Designing a minibinder for a SocA-like Panacea domain protein

The target is an antitoxin SocA-like Panacea domain-containing protein, or possibly one domain of it, and the binder has 63 residues. All structures and shifts in binding described here come from computation, not experiment.

Target sequence: MNDKLKAVIKYIIDIKQVKDVTPKKLQKLLYYVQSWHLALTAESDEDDEIMSSLMFPVDFEAWVHGPVIPEVYTHFKDYRGTSIDCSGFEIDYKNFLNEDEISSIDEVIEVYGNFDGNQLETLSHNEQPWQEARLGLEPLESSHNIISTKTIFHFYGERLV

Starting design: MKKYKFKLEDTPELQELEKELRKILSKYYSGQILELAIYAFSQQESIEKAIEFLKEIIKKYKQ

Structure prediction before any mutation:
């Protein structure tokens, strides 16, 4: 697992102390943290600008229950519906996250951290990035389709000035 | 510097939804976070669902 991704997870769990972070809730919080941060920081949808603007360098897949990072799923799946912890993450988040990244996490968590995993799933299902990656699929059909970072940039960017 | 701005479609129903969300959510959020909250709560299948979602979250805050 990438060290920046570990730092974000550890910051959400240990520093922000978000309640009831199940595996599903974590995935959606990571999605909104990455998505809003990308929209806030990237100046264009050029590949290099998007790549340099990501908080962490991993793709989200469009699974039935919303956006998912497969490696994060595999790591935490045994928690099922219980709250996760970061035991074994031996990193100092301050070495990996700058002030702008921390500000982005704080803002997203202040709002989205109050929602449970099912509520967050519903939000993601009503937004273009997940829907676009699911085009042509049946509602319960499994998928590894990657959610487009260009679509993420444009969709959430429309909510910024 | 980019900032959160709430933008809904320009219909009377959505304008009223924004007004109700802002009225209630401003008790809990301010500034840029309020704008993000208004957007997030509006992301429901219908206006009725958005209001229902808001009531559920407010009930949780009051406990």
């Amino acid at each position: 697992m990438n060290d920046k991704l570990k730092a974000v997870i550890k910051y959400i769990i240990d520093i922000k102390q978000v309640k009831d972070v199940t595996p599903k809730k974590l995935q959606k919080l990571l999605y909104y943290v990455q998505s809003w941060h990308l929209a806030l920081t990237a100046e264009s949808d050029e590949d290099d600008e998007i790549m340099s603007s990501l908080m962490f360098p991993v793709d989200f897949e469009a699974w039935v229950h919303g956006p998912v990072i497969p490696e994060v799923y595999t790591h935490f799946k045994d928690y099922r519906g219980t709250s996760i912890d970061c035991s074994g993450f031996e990193i100092d988040y301050k070495n990996f996250l700058n002030e702008d990244e921390i500000s982005s996490i704080d803002e997203v968590i202040e709002v989205y951290g109050n929602f449970d995993g099912n509520q967050l799933e519903t939000l993601s299902h009503n937004e273009q990035p997940w829907q676009e990656a699911r085009l042509g699929l049946e509602p319960l059909e499994s998928s590894h389709n990657i959610i487009s970072t260009k679509t993420i940039f444009h969709f959430y960017g429309e909510r910024l000035v | 510097m980019k900032k959160y701005k709430f933008k809904l479609e320009d219909t009377p129903e959505l304008q009223e939804l924004e007004k109700e969300l802002r009225k209630i959510l401003s008790k809990y959020y301010s500034g840029q976070i309020l704008e993000l909250a208004i957007y997030a709560f509006s992301q429901q299948e219908s206006i009725e669902k958005a209001i229902e979602f808001l009531k559920e979250i407010i009930k949780k805050y009051k406990q």

The starting design lays its second helix across the target. Binder L36, A37, Y39, A40 and F41 cover a largely hydrophobic surface formed by target W36, V111, Y112 and F115. On one side, the binder's N-terminal loop makes backbone hydrogen bonds with target R159 and V161. On the other, its third helix rests against target N114, F115 and Q119. Each variant below is made from the best design so far and compared with it, and every change is in the binder.

1. Does the variant with Y4F and F6I show enhanced predicted affinity? Yes, enhanced. Both positions lie in the N-terminal loop. Binder F4 keeps the tyrosine's contacts with target W36, E107 and L160 and adds L40, while I6 rests against target R159, where F6 had no lasting contact. Binder Q43 also gains contact with target E127. Shedding a hydroxyl may suit the greasy surroundings of position 4, but neither change is tested alone. Both are carried forward.

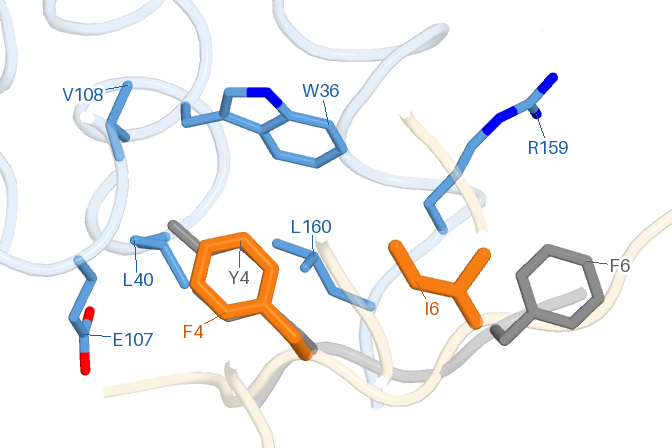
Y4F and F6I near target W36, L40, E107, R159 and L160, with old side chains in gray, new ones in orange and target residues in blue. In every panel, a dashed line is a polar contact in that particular model; a bond that most other predictions lack is treated as absent in the text.

2. Is Y39R bad news for predicted binding? Yes, it suffers badly. Binder Y39, in the second helix, lies against target W36 and R159 and hydrogen-bonds to E127. With arginine, the binder takes a different pose, and R39 forms a salt bridge with target D47 instead. The original site probably favors an aromatic ring over a positive charge beside target R159. The tyrosine stays.

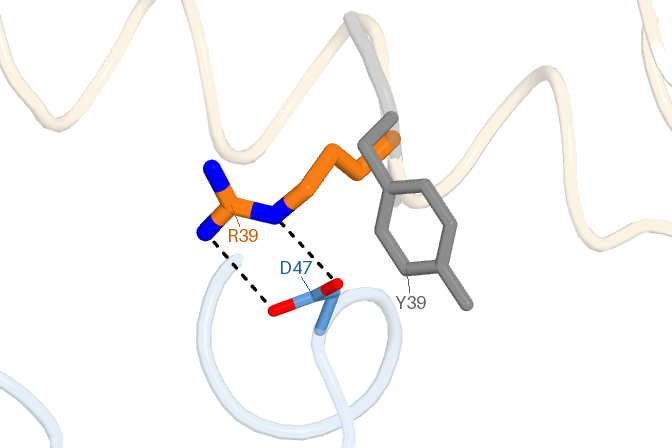
Y39R near target D47, with the old binder laid onto the new pose.

3. Would Y29F with K60R hurt the binder's grip? Yes, it is expected to weaken. Binder Y29, in a loop, and K60, in the third helix, both hydrogen-bond to target N114, the latter through the target's backbone. F29 touches only target E110, and R60 turns to form a salt bridge with target D116 and a hydrogen bond with Q119. Binder Y61 loses its bond to N114 too. The new polar contacts apparently fail to replace that network, and neither change is kept.

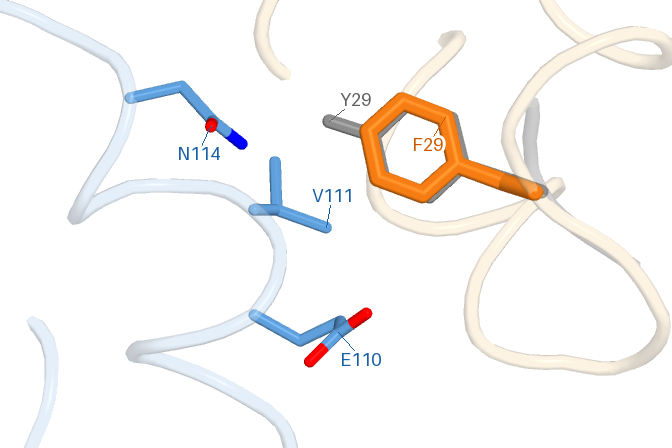
Y29F near target E110, V111 and N114.

4. How is predicted binding affected by A40F? Negatively, and by a wide margin. Binder A40, in the second helix, sits against target Y112 and F115. Phenylalanine also reaches target V111, L120 and L123, but binder Y29 loses V111 and the N-terminal loop shifts its backbone pairing. The ring may be too bulky for a spot that alanine already fits, so touching more residues brings no benefit. A40 remains.

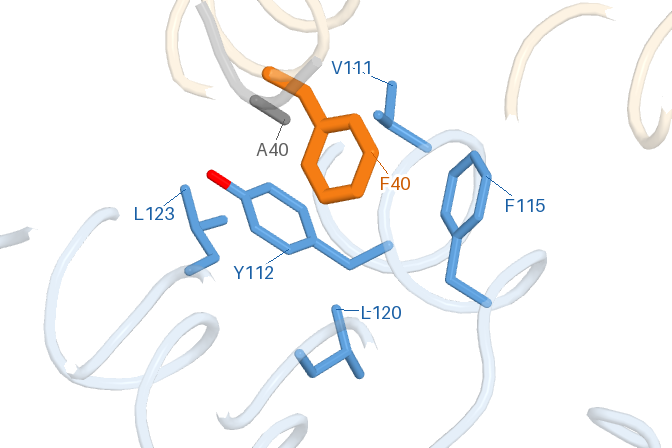
A40F among target V111, Y112, F115, L120 and L123.

5. Does the K2I variant bind more strongly in the model? No, far more weakly. Binder K2 hydrogen-bonds to the backbone of target A39 and A42 and lies along L40 and L160. Isoleucine makes no lasting contact, and the backbone bond between binder K3 and target V161 disappears. A long side chain with a hydrogen-bonding tip seems to help secure this end of the loop, so lysine is retained.

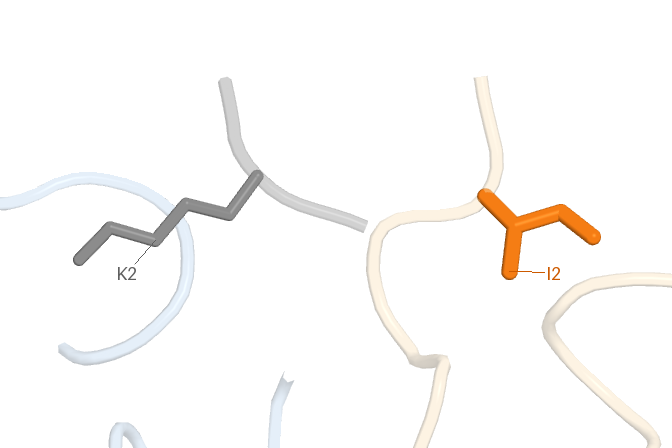
K2I, with the old binder laid onto the new pose and no target residue close enough to draw.

6. Do L36I and F41Y spell trouble for binding? Yes, the prediction falls sharply. Both sit in the second helix and keep their partners: target W36, V111 and Y112 for position 36, and target F115 for position 41. Elsewhere, the N-terminal loop shifts and binder F4 loses target W36. Isoleucine's branching near the backbone or tyrosine's hydroxyl could disturb a close fit, but the contacts do not say which. Both are dropped.

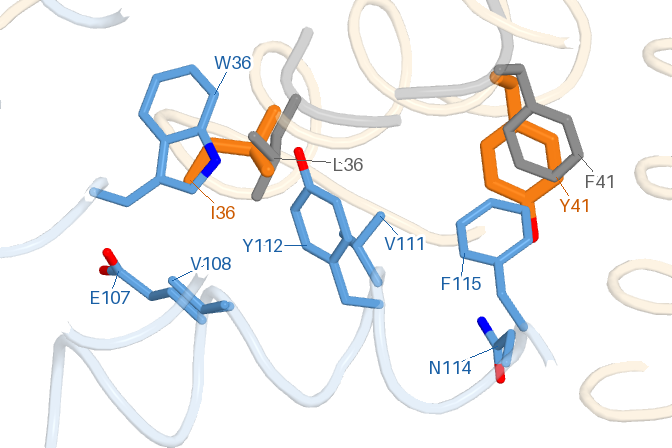
L36I and F41Y near target W36, V111, Y112 and F115.

7. Would L36S with Q44L loosen the binder's hold? Yes, severely, according to the prediction. Binder L36 covers target W36, V111 and Y112, whereas the loop residue Q44 only grazes target T122, L123 and N126. The variant cannot be placed reliably on the target. A small, polar serine at the hydrophobic center is the likelier cause, although Q44L may contribute. Neither is adopted.

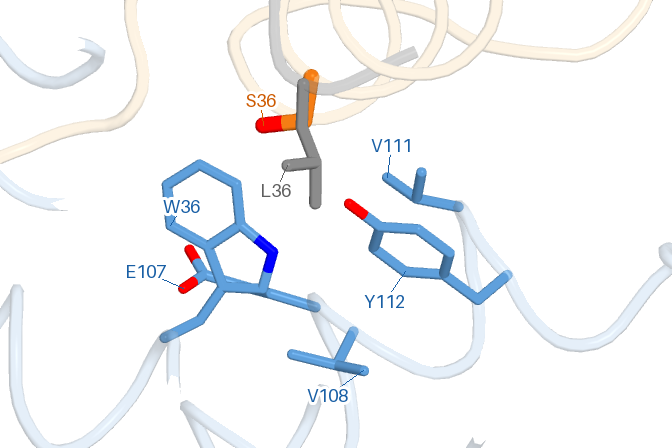
L36S near target W36, V108, V111 and Y112.

8. What does F53L do to predicted binding? It improves it. In the third helix, binder L53 touches target F115 and Q119 just as the phenylalanine did. The only new feature is binder E56 approaching the like charge of target D116, which hardly explains a gain. The smaller leucine may simply nestle more easily against the target's aromatic ring. F53L joins the best design so far.

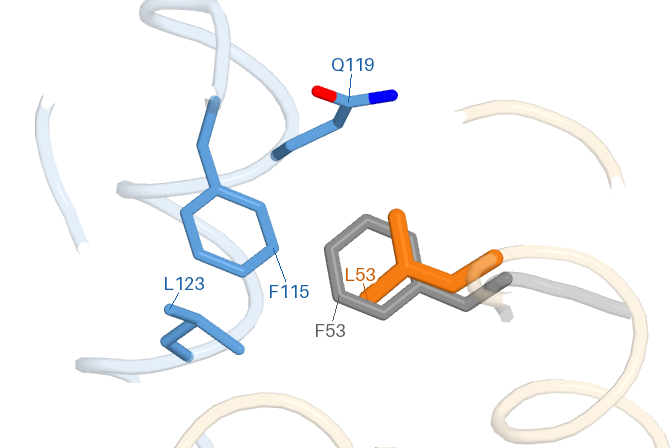
F53L beside target F115, Q119 and L123.

9. Is computed affinity enhanced by I33E, A40L and Q43M together? No, it is greatly diminished, and no dependable pose emerges. Beforehand, binder I33 rests on target E107 and E110, A40 on target Y112 and F115, and Q43 on target L123 and E127. Glutamate at 33 could be repelled by its acidic neighbors, and leucine could crowd position 40, as phenylalanine seemed to. The effects cannot be separated, and all three changes are discarded.

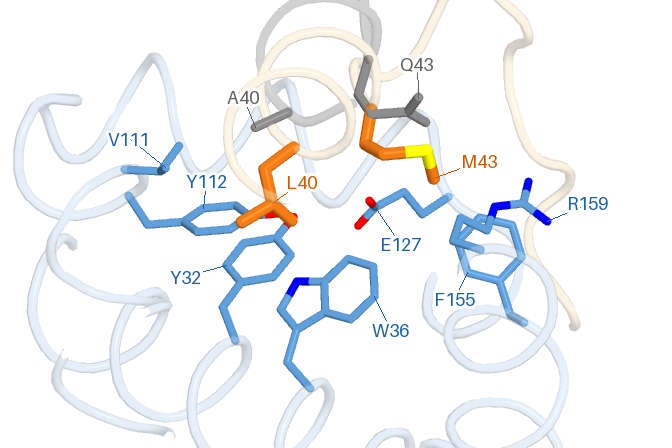
Q43M and A40L near target W36, V111, Y112, E127 and R159, with the variant laid onto the earlier design's pose.

10. Is I33S a setback for binding? Yes, modelled binding suffers. Isoleucine at this second-helix position leans on target E107 and E110. Serine keeps E110 and hydrogen-bonds to E107 through its backbone. Binder M1 gains target L40 and D100, but K2 loses target L160 and Q43 loses target E127. In this setting, the new contacts seem not to repay the lost packing, so I33 stays.

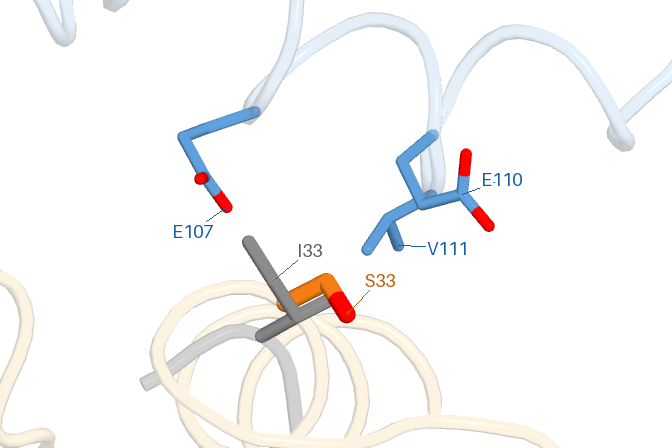
I33S near target E107, E110 and V111.

11. Would R22K with A50S weaken the grip? Yes, it is predicted to. Binder positions 22 and 50, in the first and third helices, have no steady contact with the target before or after. Binder Q43 loses target E127, but the contacts offer little other explanation. The pair is set aside.

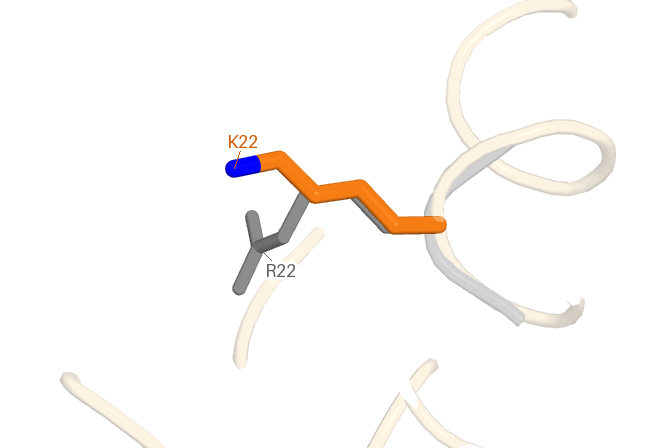
R22K, with no target residue close enough to draw.

12. How does predicted binding respond to R22K alone? Very negatively. Neither arginine nor lysine has a lasting target contact here, and the differences elsewhere are mostly gains, such as a backbone hydrogen bond from binder Q43 to target N126. The contacts explain neither the drop nor why it is larger without A50S. Arginine may support the binder's own fold, and it is kept.

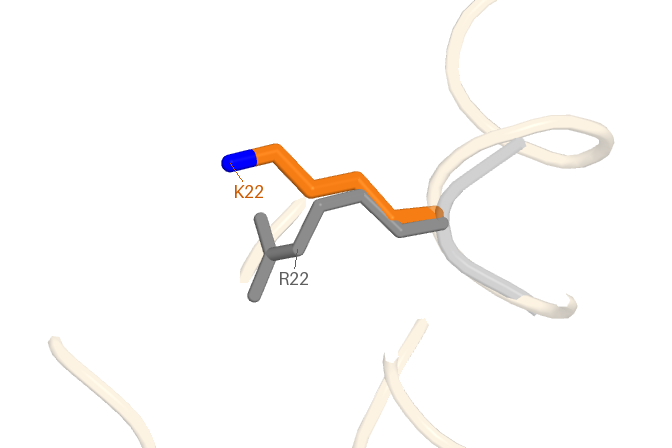
R22K as a single change, with no target residue within drawing range.

13. Does the variant with K3P, K5W and I6N have higher predicted affinity? No, much lower, with no trustworthy pose. In the N-terminal loop, binder K3 makes a backbone bond with target V161, K5 lies against that same residue, and I6 touches target R159. Proline lacks a backbone NH, tryptophan adds bulk and asparagine removes a hydrophobic side chain. Any of these might unsettle the loop, and none is carried forward.

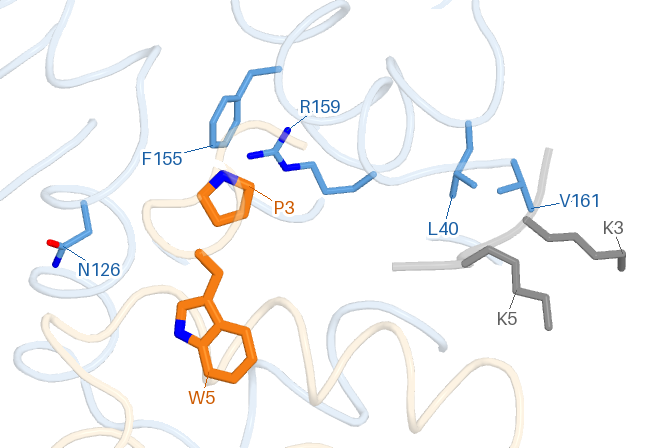
K3P and K5W near target L40, F155, R159 and V161, with the variant laid onto the earlier design's pose.

14. Are L14K and I33S bad news together? Yes, computed binding declines. Binder position 14, in the first helix, has no steady target contact in either form. S33 hydrogen-bonds to target E107, and binder K60 gains a salt bridge with target D20. However, binder K2, Y29 and Q43 lose target L160, E110 and E127, respectively. Again the added polar contacts seem insufficient, and the best design so far stands.

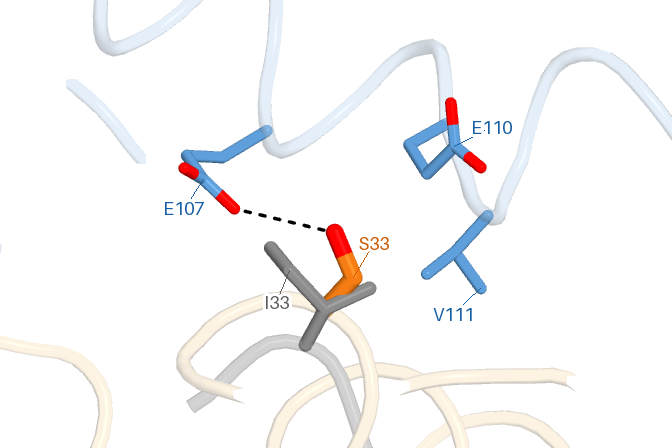
I33S from the L14K variant, near target E107, E110 and V111.

15. Would T11N with I33S hurt the binder's hold? Yes, the model expects a weaker one. Binder loop position 11 makes no lasting target contact before or after. S33 again trades isoleucine's packing on target E107 for hydrogen bonds, while binder Y29 loses target E110, Q43 loses target E127 and Y61 loses its bond to target N114. The outcome resembles I33S alone, suggesting that T11N offers no rescue. Neither change is kept.

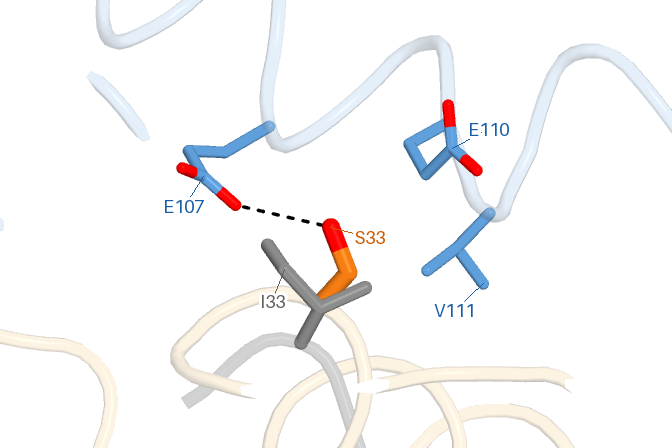
I33S from the T11N variant, near target E107, E110 and V111.

16. How is predicted binding affected by E18Y, I33S and Y61L? Positively. Binder position 18, in the first helix, has no steady target contact either way. S33 only brushes target E107, E110 and V111, and L61 scarcely meets target N114, to which Y61 was hydrogen-bonded. Binder M1 and K2 gain contacts with target L40, but that also happens with I33S alone, so the contacts do not explain the improvement. E18Y, Y61L or the combination presumably offsets the serine's earlier cost. All three are carried forward.

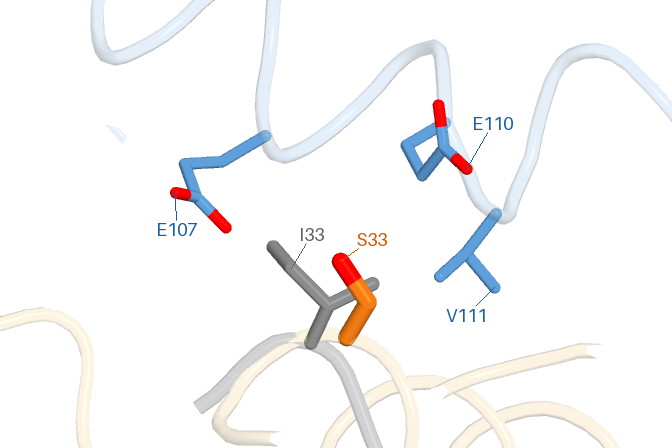
I33S from the variant with E18Y and Y61L, near target E107, E110 and V111.

17. Do K3I, K7F and L53F enhance predicted affinity? No, it falls steeply, and the binder's placement becomes unreliable. In the best design so far, binder K3 only skims target L40 and L160, K7 makes a backbone bond with target R159 and touches V161, and L53 rests on target F115 and Q119. L53F undoes an earlier gain, but phenylalanine there previously allowed a pose, so the two hydrophobic loop changes probably contribute. All are rejected.

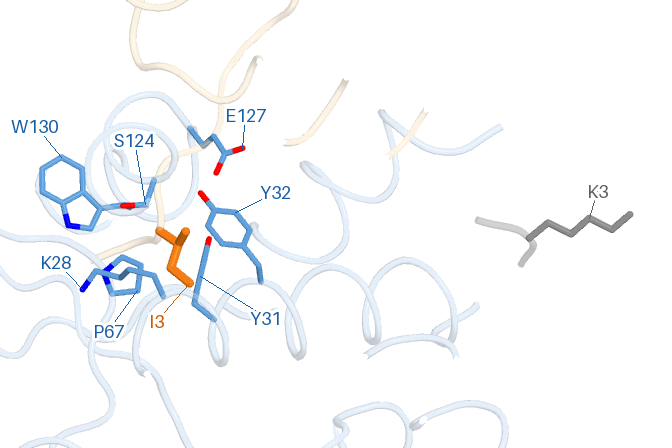
K3I near target K28, Y31, Y32, E127 and W130, with the variant laid onto the earlier design's pose.

18. Is A37E with E56G bad news for binding? Yes, predicted binding suffers heavily, and no convincing pose is found. Binder A37, in the second helix, sits against target V111, and E56, in the third, hydrogen-bonds to target Q119. Glutamate at 37 would press a charge against a hydrophobic surface, while glycine at 56 would remove that bond and could loosen the helix. Either may be responsible, and neither is retained.

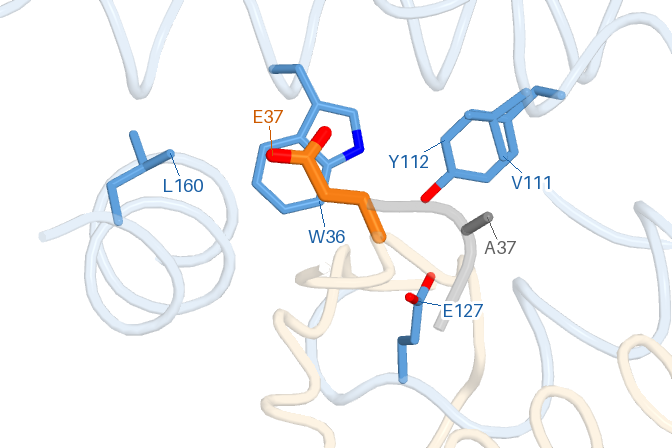
A37E near target W36, V111 and Y112, with the variant laid onto the earlier design's pose.

The best design overall is variant 16, which carries Y4F, F6I, E18Y, I33S, F53L and Y61L. Its predicted binding is far better than the starting design's, and its interface is modelled with confidence.

Final design: MKKFKIKLEDTPELQELYKELRKILSKYYSGQSLELAIYAFSQQESIEKAIELLKEIIKKLKQ

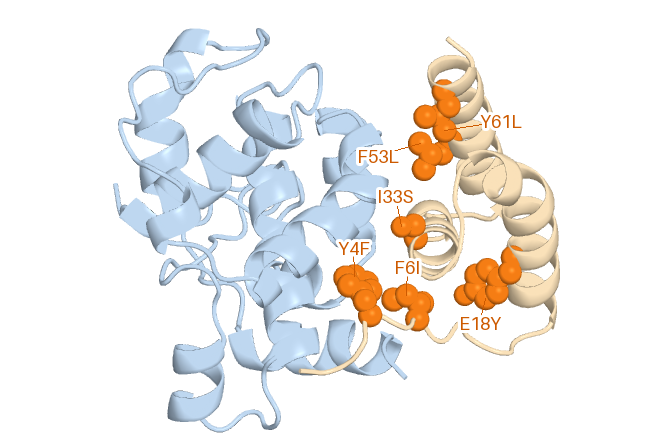
The whole final complex, with the target in pale blue, the binder in pale orange and side chains that differ from the start as orange spheres.

The predictions favor a closely fitted hydrophobic center over target W36, V111, Y112 and F115. On the binder, that means leucine at 36, alanines at 37 and 40, phenylalanine at 41, and a tyrosine at 39 that also hydrogen-bonds to target E127. Leucine is preferred to phenylalanine at 53, where it joins binder I57 against target F115.

At one edge, the favored design has hydrophobic F4 and I6 against target W36, lysine at 2 reaching the backbone of target A39, and backbone bonds from binder K5 and K7 to target V161 and R159. At the other, binder Y29 and K60 hydrogen-bond to target N114, and binder E56 to target Q119.

The predictions argue against bulk at binder position 40, arginine at 39 and isoleucine at 2. Less certainly, because they come with other changes, they disfavor serine at 36, glutamate at 33 or 37, and proline or bulky replacements for the N-terminal lysines. Serine at 33 is favored only alongside E18Y and Y61L, and arginine at 22 is preferred to lysine despite having no steady contact with the target.